The target is an XRE family transcriptional regulator from Eubacteriales, possibly a single domain of it.

Target sequence: MKGGVNLYKKFESLLKERNVTAYQVSKNTGIATATLSEWKKGTYTPKADKLLKIAQYFEVPIEYFLEKRDEINE

Starting nanobody, numbered sequentially along the chain: QVQLQESGGGLVQPGGSLRLSCTASESLLSLFSVGWYRQISGKERELVARIRILIGITDYSDSVKGRFTITRDNTKNTVYLQMNSLKRGDTAVYYCNAVWFRGYEKQDIWGQGTQVTVSS

Co-folded model of the target and the binder:
Amino acid sequence: MKGGVNLYKKFESLLKERNVTAYQVSKNTGIATATLSEWKKGTYTPKADKLLKIAQYFEVPIEYFLEKRDEINE
Amino acid sequence: QVQLQESGGGLVQPGGSLRLSCTASESLLSLFSVGWYRQISGKERELVARIRILIGITDYSDSVKGRFTITRDNTKNTVYLQMNSLKRGDTAVYYCNAVWFRGYEKQDIWGQGTQVTVSS
């Protein structure tokens, strides 16, 4: 599904805005670095449980990741 | 509908210890964070310690680092603040605060507060 690429861009924007690395996110959320790498490559898309952990790390609501452009209602 | 019940405050001598408890009326897993704030007389309420429930990251004010520890027990819906090596300057009303999101709206609720008095 295409959502992995668009969703990764939102994650990448947070990394840049907050001046943190994907490795730091891995260490603080427990999400494996390989999982984040596969997400970047487009071979994996995180599910809600991992998105919730990332949202807590960045202190944003999960809606930040679910917010449309197109595919997210409400 | 989240309600918080605090306990564990009291009078203690300098160097002593106290453990505060904050029990939520709903599952902690539905919350973003739970923390303790304190209000020292004549001052603004300040963060003491906070834990993000799902990822377990803790934040402490510099004045309590190394002396206070925040932990959670998800099975009891309770967050604890262990306060060791208490100083007179720790005298304050301690408030539990729970945070969650409704969409983009950050929501929170406060406990009624519990007095901690450090006095010789």

All structures and binding effects described here come from computation, and only experiments could confirm them.

What happens when the binder takes the replacements F32R and R52N? F32, in CDR1, and R52, in CDR2, both rest against the target's Q56 and E59. F32 also hydrogen-bonds to Q56 through its backbone, while R52 bonds to the backbone of the target's Q56 and Y57. The variant is predicted to bind far worse than the starting design, which remains the incumbent, the best design so far. No reliable binding arrangement emerges. Asparagine may be too short to do the arginine's job, but either replacement could be responsible.

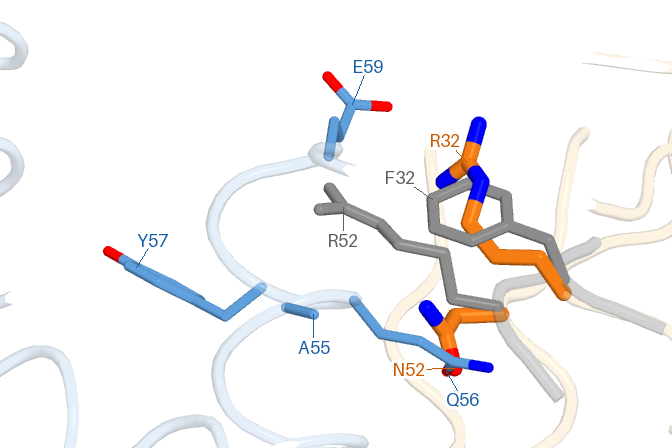
F32R and R52N laid onto the earlier pose near target Q56, Y57 and E59, with old side chains gray, new ones orange and target residues blue. These views use one predicted model apiece and draw its polar contacts as dashes; a bond that most other predictions lack is treated as absent in the text.

How does the binder respond to F32A with L54I? F32 lies against Q56 and E59, and L54, in CDR2, lies against the target's L52 and Q56. The pair is predicted to be harmless but no improvement, so the incumbent stays. A32 loses the ring's packing yet keeps the backbone hydrogen bond to Q56, and I54 reproduces the leucine's contacts. Binder R52 loses its bond to the Q56 backbone. The ring at position 32 appears dispensable, at least in this combination.

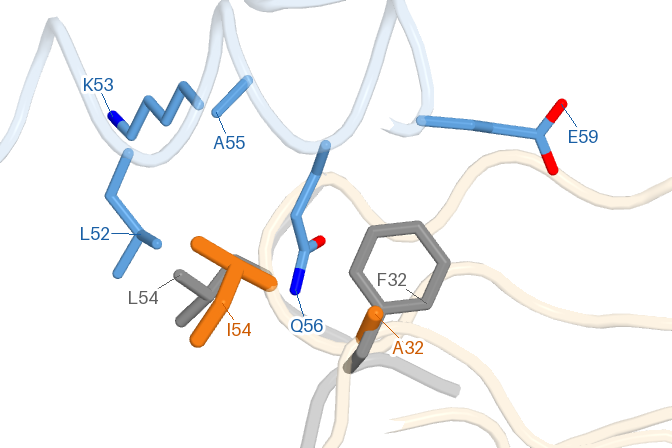
F32A and L54I near target L52, Q56 and E59.

What about F101L and Y104F, both in CDR3? F101 touches the target's P61. Y104 covers P61, E63, Y64 and E67, with hydrogen bonds to E67 and the E63 backbone. Predicted binding is much worse, and the model cannot place the variant with confidence. One replacement removes a ring that stacks on proline and the other removes a hydroxyl, so both are plausible causes.

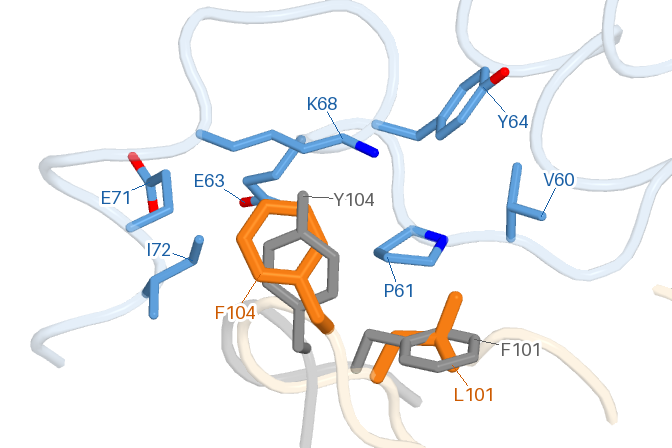
F101L and Y104F near target P61, E63 and Y64.

What follows from R52L and I55D in CDR2? Binder R52 bonds to the target's backbone, and I55 nestles against the target's K53, Q56 and Y57, with a backbone hydrogen bond to Q56. This combination is predicted to be very harmful, and its position on the target is uncertain. Leucine has no side-chain hydrogen bond donors, and aspartate puts a charge where a hydrophobic group sat. The two effects cannot be separated here.

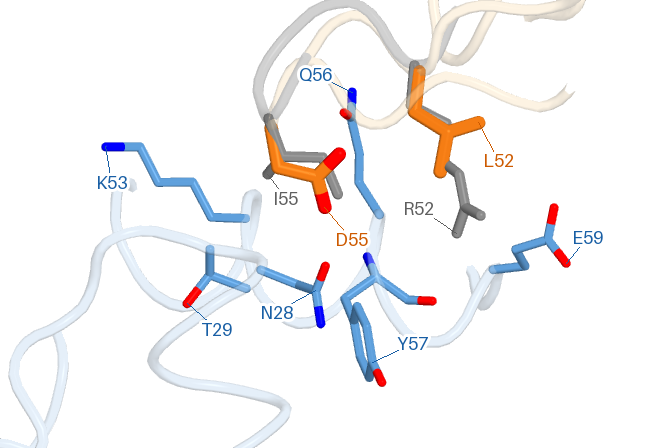
R52L and I55D laid onto the earlier pose near target K53, Q56, Y57 and E59.

How do I57S and G103E fare? The binder's I57, in CDR2, leans on the target's N28 and Y57, while G103, in CDR3, only grazes P61 and E63. The variant is predicted to bind far worse, with no dependable placement. Serine offers little surface to a tyrosine ring, and a new glutamate could be repelled by E63. Either might account for the loss.

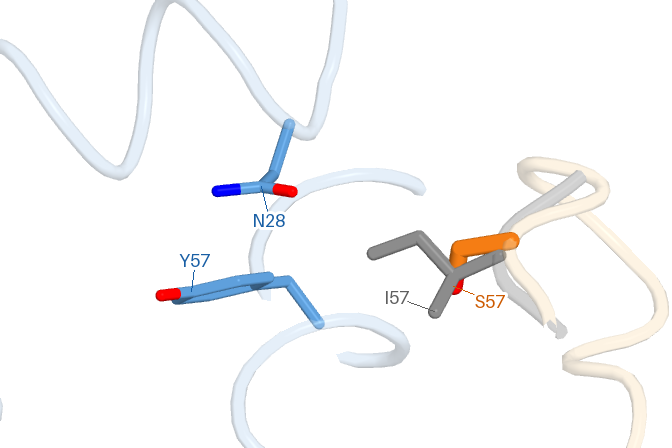
I57S beside target N28 and Y57.

What does L54H do by itself? The binder's leucine contacts the target's L52 and Q56 and hydrogen-bonds to Q56 through its backbone. Histidine is predicted to be very harmful, leaving no trustworthy model of the complex. This time the loss belongs to a single position. A flat, polar ring is probably a poor partner for the target's leucine.

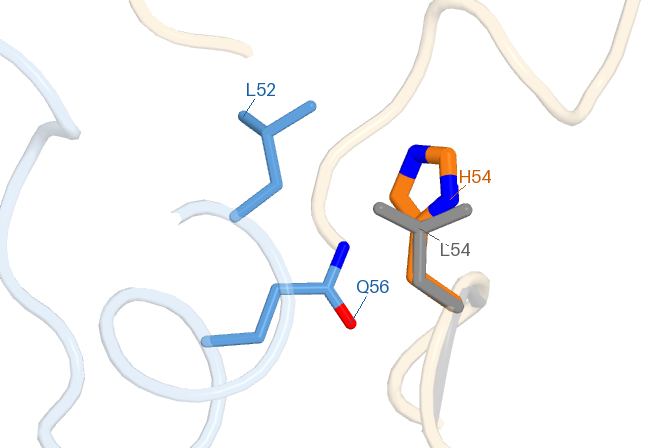
L54H laid onto the earlier pose beside target L52 and Q56.

What is the effect of R52S with I55L? Binder R52 reaches the target's Q56, Y57 and E59, and I55 sits against the target's K53, Q56 and Y57. Together they are predicted to bind much worse, and no convincing arrangement is found. Serine lacks the arginine's reach and charge. Leucine stays hydrophobic but branches at a different carbon, so it cannot be assumed innocent.

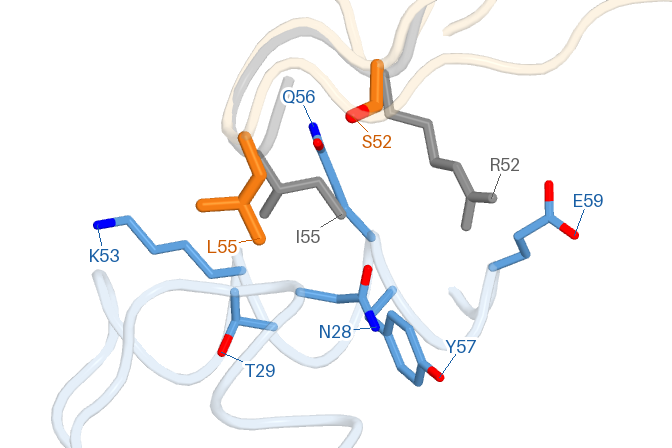
R52S and I55L laid onto the earlier pose near target K53, Q56, Y57 and E59.

Where do F32N and L54S lead? The binder's F32 covers Q56 and E59, and its L54 meets the target's L52 and Q56. The prediction is for far worse binding, without a settled position on the target. Both replacements trade hydrophobic surface for a small polar group. The earlier tolerance of alanine at 32 makes serine at 54 the likelier culprit, though this pair cannot prove it.

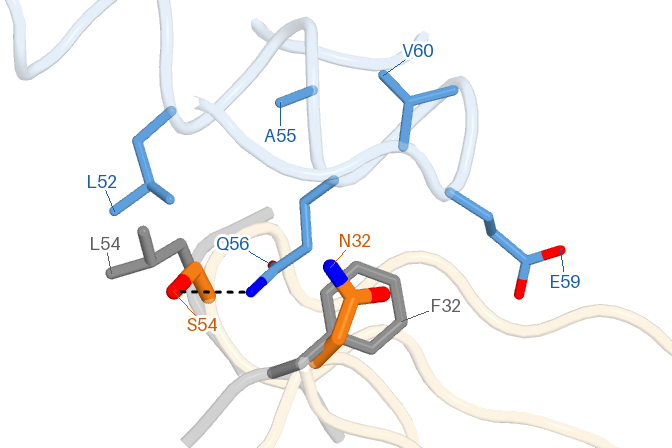
F32N and L54S near target L52, Q56 and E59.

What comes of L54F and Y104E? Binder L54 touches the target's L52 and Q56, and Y104 spreads across P61, E63, Y64 and E67. The pair is predicted to do great harm, and the model offers no reliable contacts. Glutamate would bring negative charge up to the target's E63 and E67, while phenylalanine may be too bulky for the leucine's place.

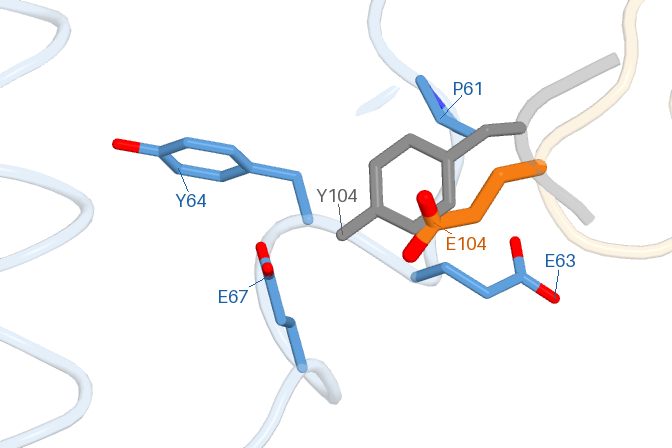
Y104E laid onto the earlier pose near target P61, E63, Y64 and E67.

How does L54I behave alone? The leucine it replaces rests on the target's L52 and Q56. The variant is predicted to bind worse, though the drop is smaller than with histidine, and its placement is uncertain. Branching closer to the backbone may fit less well here. The available contacts do not explain why the same replacement is tolerated alongside F32A.

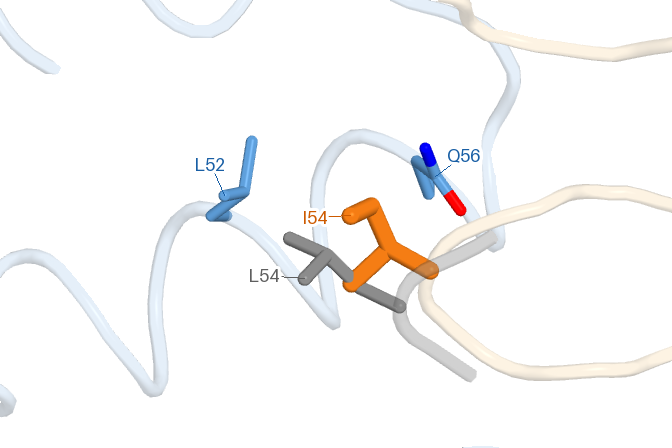
L54I beside target L52 and Q56.

What does I57L do alone? The binder's isoleucine lies against the target's N28 and Y57. This replacement is predicted to be helpful, and the variant becomes the incumbent. Leucine touches the same target residues, so the contacts alone do not explain the gain. Its shape may simply settle more comfortably against the tyrosine ring.

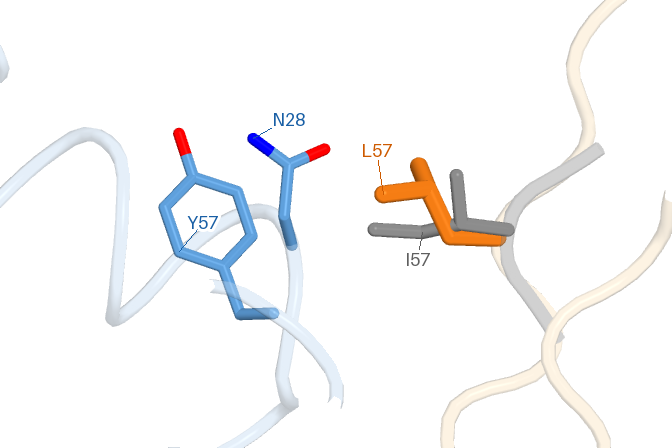
I57L beside target N28 and Y57.

With L57 carried forward, what do F101L and G103I do? In the incumbent, F101 contacts the target's V60 and P61, and G103 just brushes P61 and E63. The variant is predicted to bind far worse and cannot be positioned reliably. Both variants containing F101L have lost heavily, which hints that a ring matters there. However, isoleucine could also crowd the interface or restrict a loop that needs glycine's flexibility.

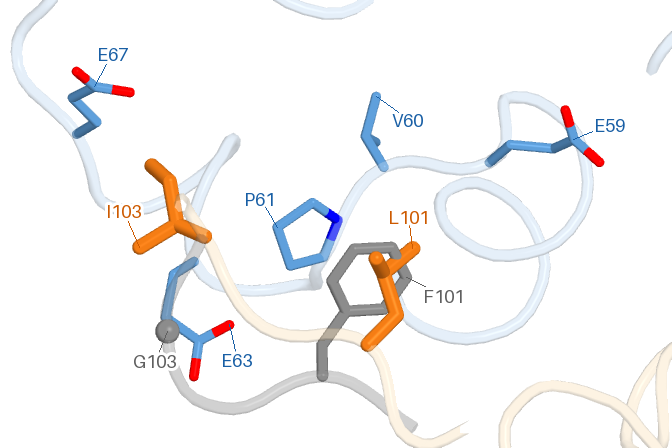
F101L and G103I near target V60, P61 and E63.

How does F32Y combine with L54I? Binder F32 lies on Q56 and E59, and L54 now touches the target's L52, K53 and Q56. Predicted binding is about the same, and the incumbent is kept. Y32 packs against the target's A55 and Q56 and hydrogen-bonds to the backbone of its I62, while binder F101 gains contact with E59. In exchange, I54 loses the target's L52 and K53, binder I55 stops packing against Q56, and binder R52 loses its bond to the Q56 backbone. The gains and losses may cancel.

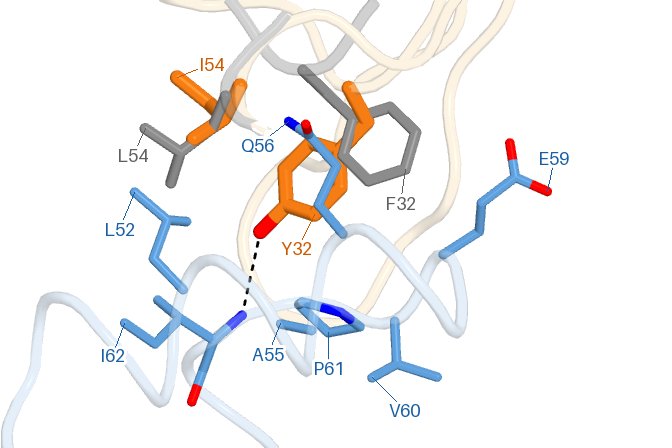
F32Y and L54I near target L52, A55, Q56 and I62.

What results from F32M and F101Y? The binder's F32 rests on Q56 and E59, and its F101 on V60 and P61. This variant is predicted to bind better and takes over as the incumbent. M32 preserves the phenylalanine's contacts, while Y101 keeps its packing and adds a hydrogen bond to the E59 backbone. CDR2 shifts around Q56: binder I53 gains a backbone bond to it, R52 loses its bond, and L54 and I55 no longer pack against it. The new tyrosine bond may help, but neither replacement is tested alone.

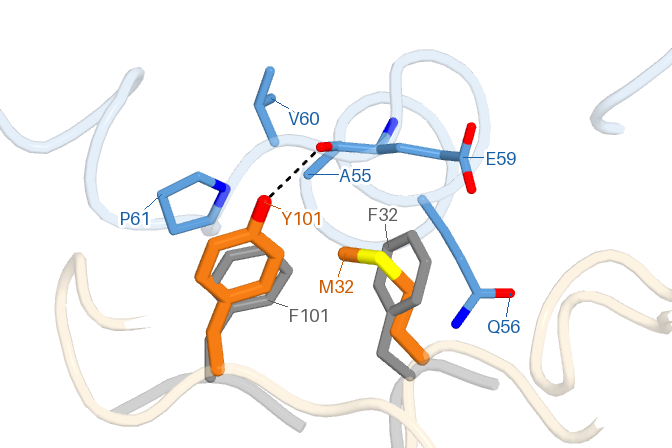
F32M and F101Y near target Q56, E59, V60 and P61.

With M32 and Y101 added, how do R52G and Y101R fare? Binder R52 lies along Q56 and E59 and bonds to the backbone of the target's Y57. Y101 covers V60 and P61 and bonds to the E59 backbone. The pair is predicted to be very harmful, with no credible bound arrangement. Glycine removes the side chain at 52 entirely, and arginine at 101, though opposite in charge to E59, probably cannot cover valine and proline as a ring does.

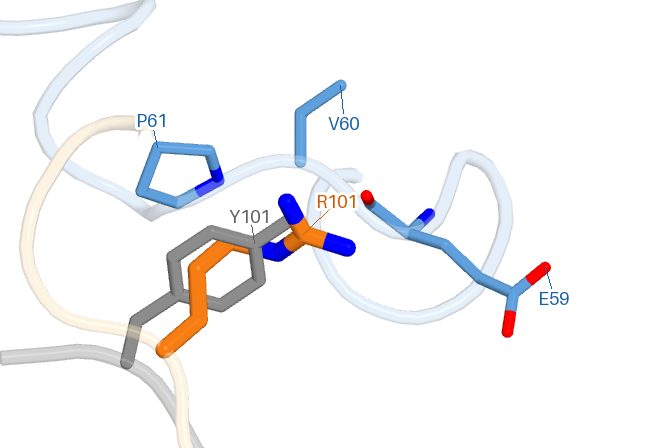
Y101R laid onto the earlier pose near target E59, V60 and P61.

What happens with Y101W and Y104W? Binder Y101 contacts V60, P61 and the E59 backbone, and Y104 now rests on P61 and E63, bonding to the E63 backbone. The variant is predicted to bind better, so both tryptophans pass into the new incumbent. W101 packs against E59, V60 and P61. W104 spans P61, E63, Y64 and R69 and hydrogen-bonds to E67, and binder I55 regains its packing on Q56. The tyrosines' bonds to the target backbone disappear, suggesting that broader aromatic coverage more than compensates, though the credit belongs to the pair.

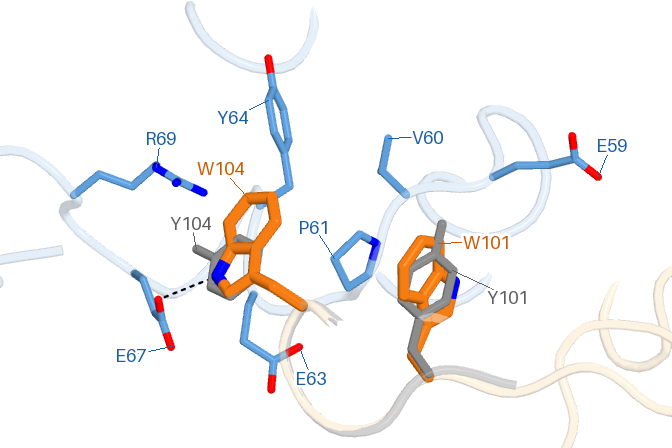
Y101W and Y104W near target E59, V60, P61, E63, Y64, E67 and R69.

What does I55A do alone? The binder's isoleucine now sits among the target's T29, K53, Q56 and Y57, with a backbone hydrogen bond to Q56. Binding is predicted to be far worse. A55 keeps only the backbone bond, and binder L54 loses contact with the target's K53. Other contacts rearrange, including a new salt bridge from binder R52 to E59, but they do not rescue the variant. The isoleucine's packing therefore seems central to the interface.

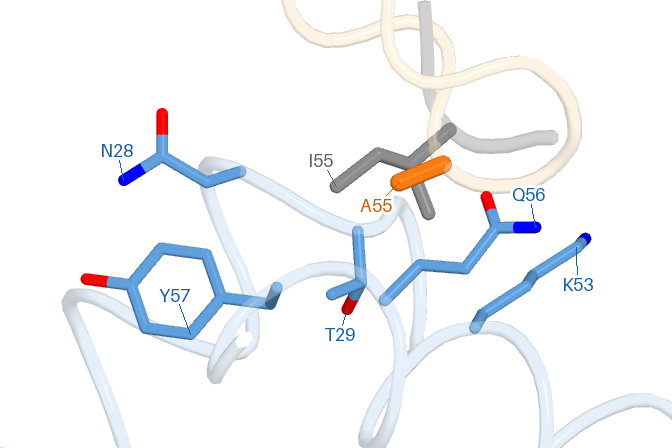
I55A near target T29, K53, Q56 and Y57.

How does the binder take I53Y with L54I? Its I53 and L54 both hydrogen-bond to Q56 through their backbones, and L54 also touches the target's L52 and K53. This pair is predicted to bind worse. Y53 keeps the backbone bond but adds no packing, and I54 trades the target's L52 for Q56. Binder L31 gains a backbone bond to Q56. Losing the leucine-to-leucine contact may contribute, although a similar loss is tolerated alongside F32Y.

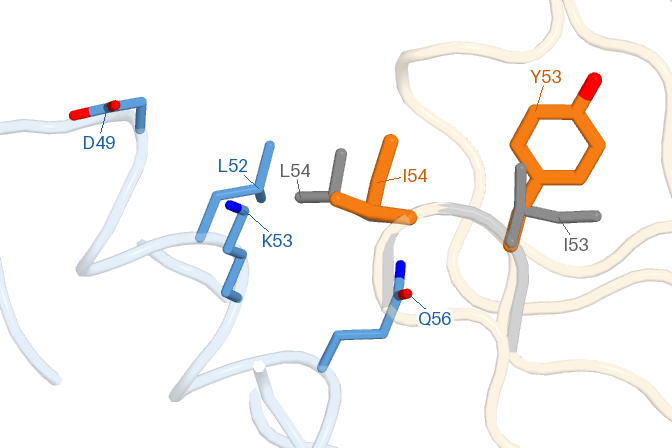
I53Y and L54I near target L52, K53 and Q56.

What is the effect of R52Y with I55V? Binder R52 lies against Q56 and E59 and bonds to the backbone of the target's Y57, while I55 touches the target's T29, K53, Q56 and Y57. The combination is predicted to be very harmful. Y52 keeps the packing and hydrogen-bonds to E59, and V55 keeps most of the isoleucine's neighbors, but neither engages the target's Y57. Binder L54 also loses the target's K53, and W104 loses its bond to E67. Releasing that tyrosine is a plausible cause, with either replacement potentially to blame.

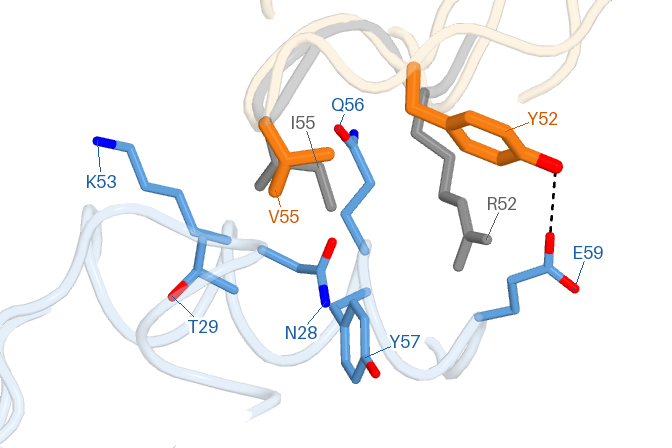
R52Y and I55V near target T29, K53, Q56, Y57 and E59.

The best design overall carries F32M, I57L, F101W and Y104W. It is predicted to bind far better than the starting nanobody, and its interface is modelled with confidence.

Final sequence: QVQLQESGGGLVQPGGSLRLSCTASESLLSLMSVGWYRQISGKERELVARIRILIGLTDYSDSVKGRFTITRDNTKNTVYLQMNSLKRGDTAVYYCNAVWWRGWEKQDIWGQGTQVTVSS

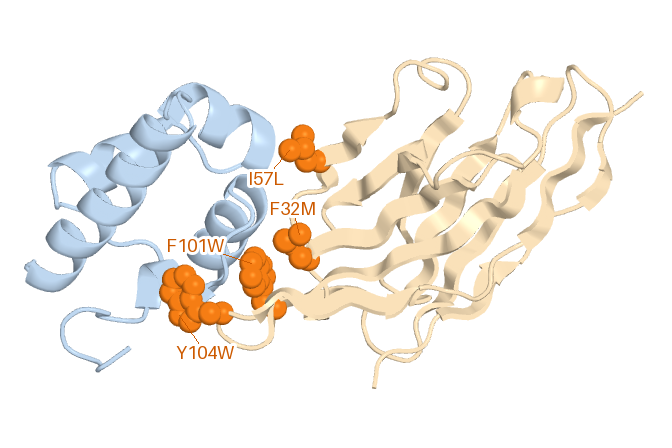
The final complex, with the target pale blue, the binder pale orange and the side chains that differ from the start as orange spheres.

The predictions favor a binder that holds the target's Q56 through backbone hydrogen bonds from positions 32, 53, 54 and 55, with well-fitted hydrophobic side chains nearby. They favor leucine at binder position 54 against the target's L52 and K53, isoleucine at 55 among the target's T29, K53, Q56 and Y57, and leucine at 57 against the target's N28 and Y57. Position 32 is more forgiving, with methionine in the best design.

Beside the target's E59, the best design keeps arginine at binder positions 50 and 52. R50 forms a salt bridge but is never varied, and every variant that replaces R52 is predicted to bind far worse, though always with a second replacement present. In CDR3, the predictions favor large aromatic rings, with W101 over the target's E59, V60 and P61, and W104 spanning P61, E63, Y64 and R69 while bonding to E67.

The clearest things to avoid are shrinking binder position 55 to alanine and putting histidine at 54, where even isoleucine brings no predicted gain. On the weaker evidence of paired replacements, the predictions also disfavor small polar residues in the hydrophobic CDR2 positions, loss of the ring at 101, replacement of G103, and acidic side chains facing the target's E63 and E67.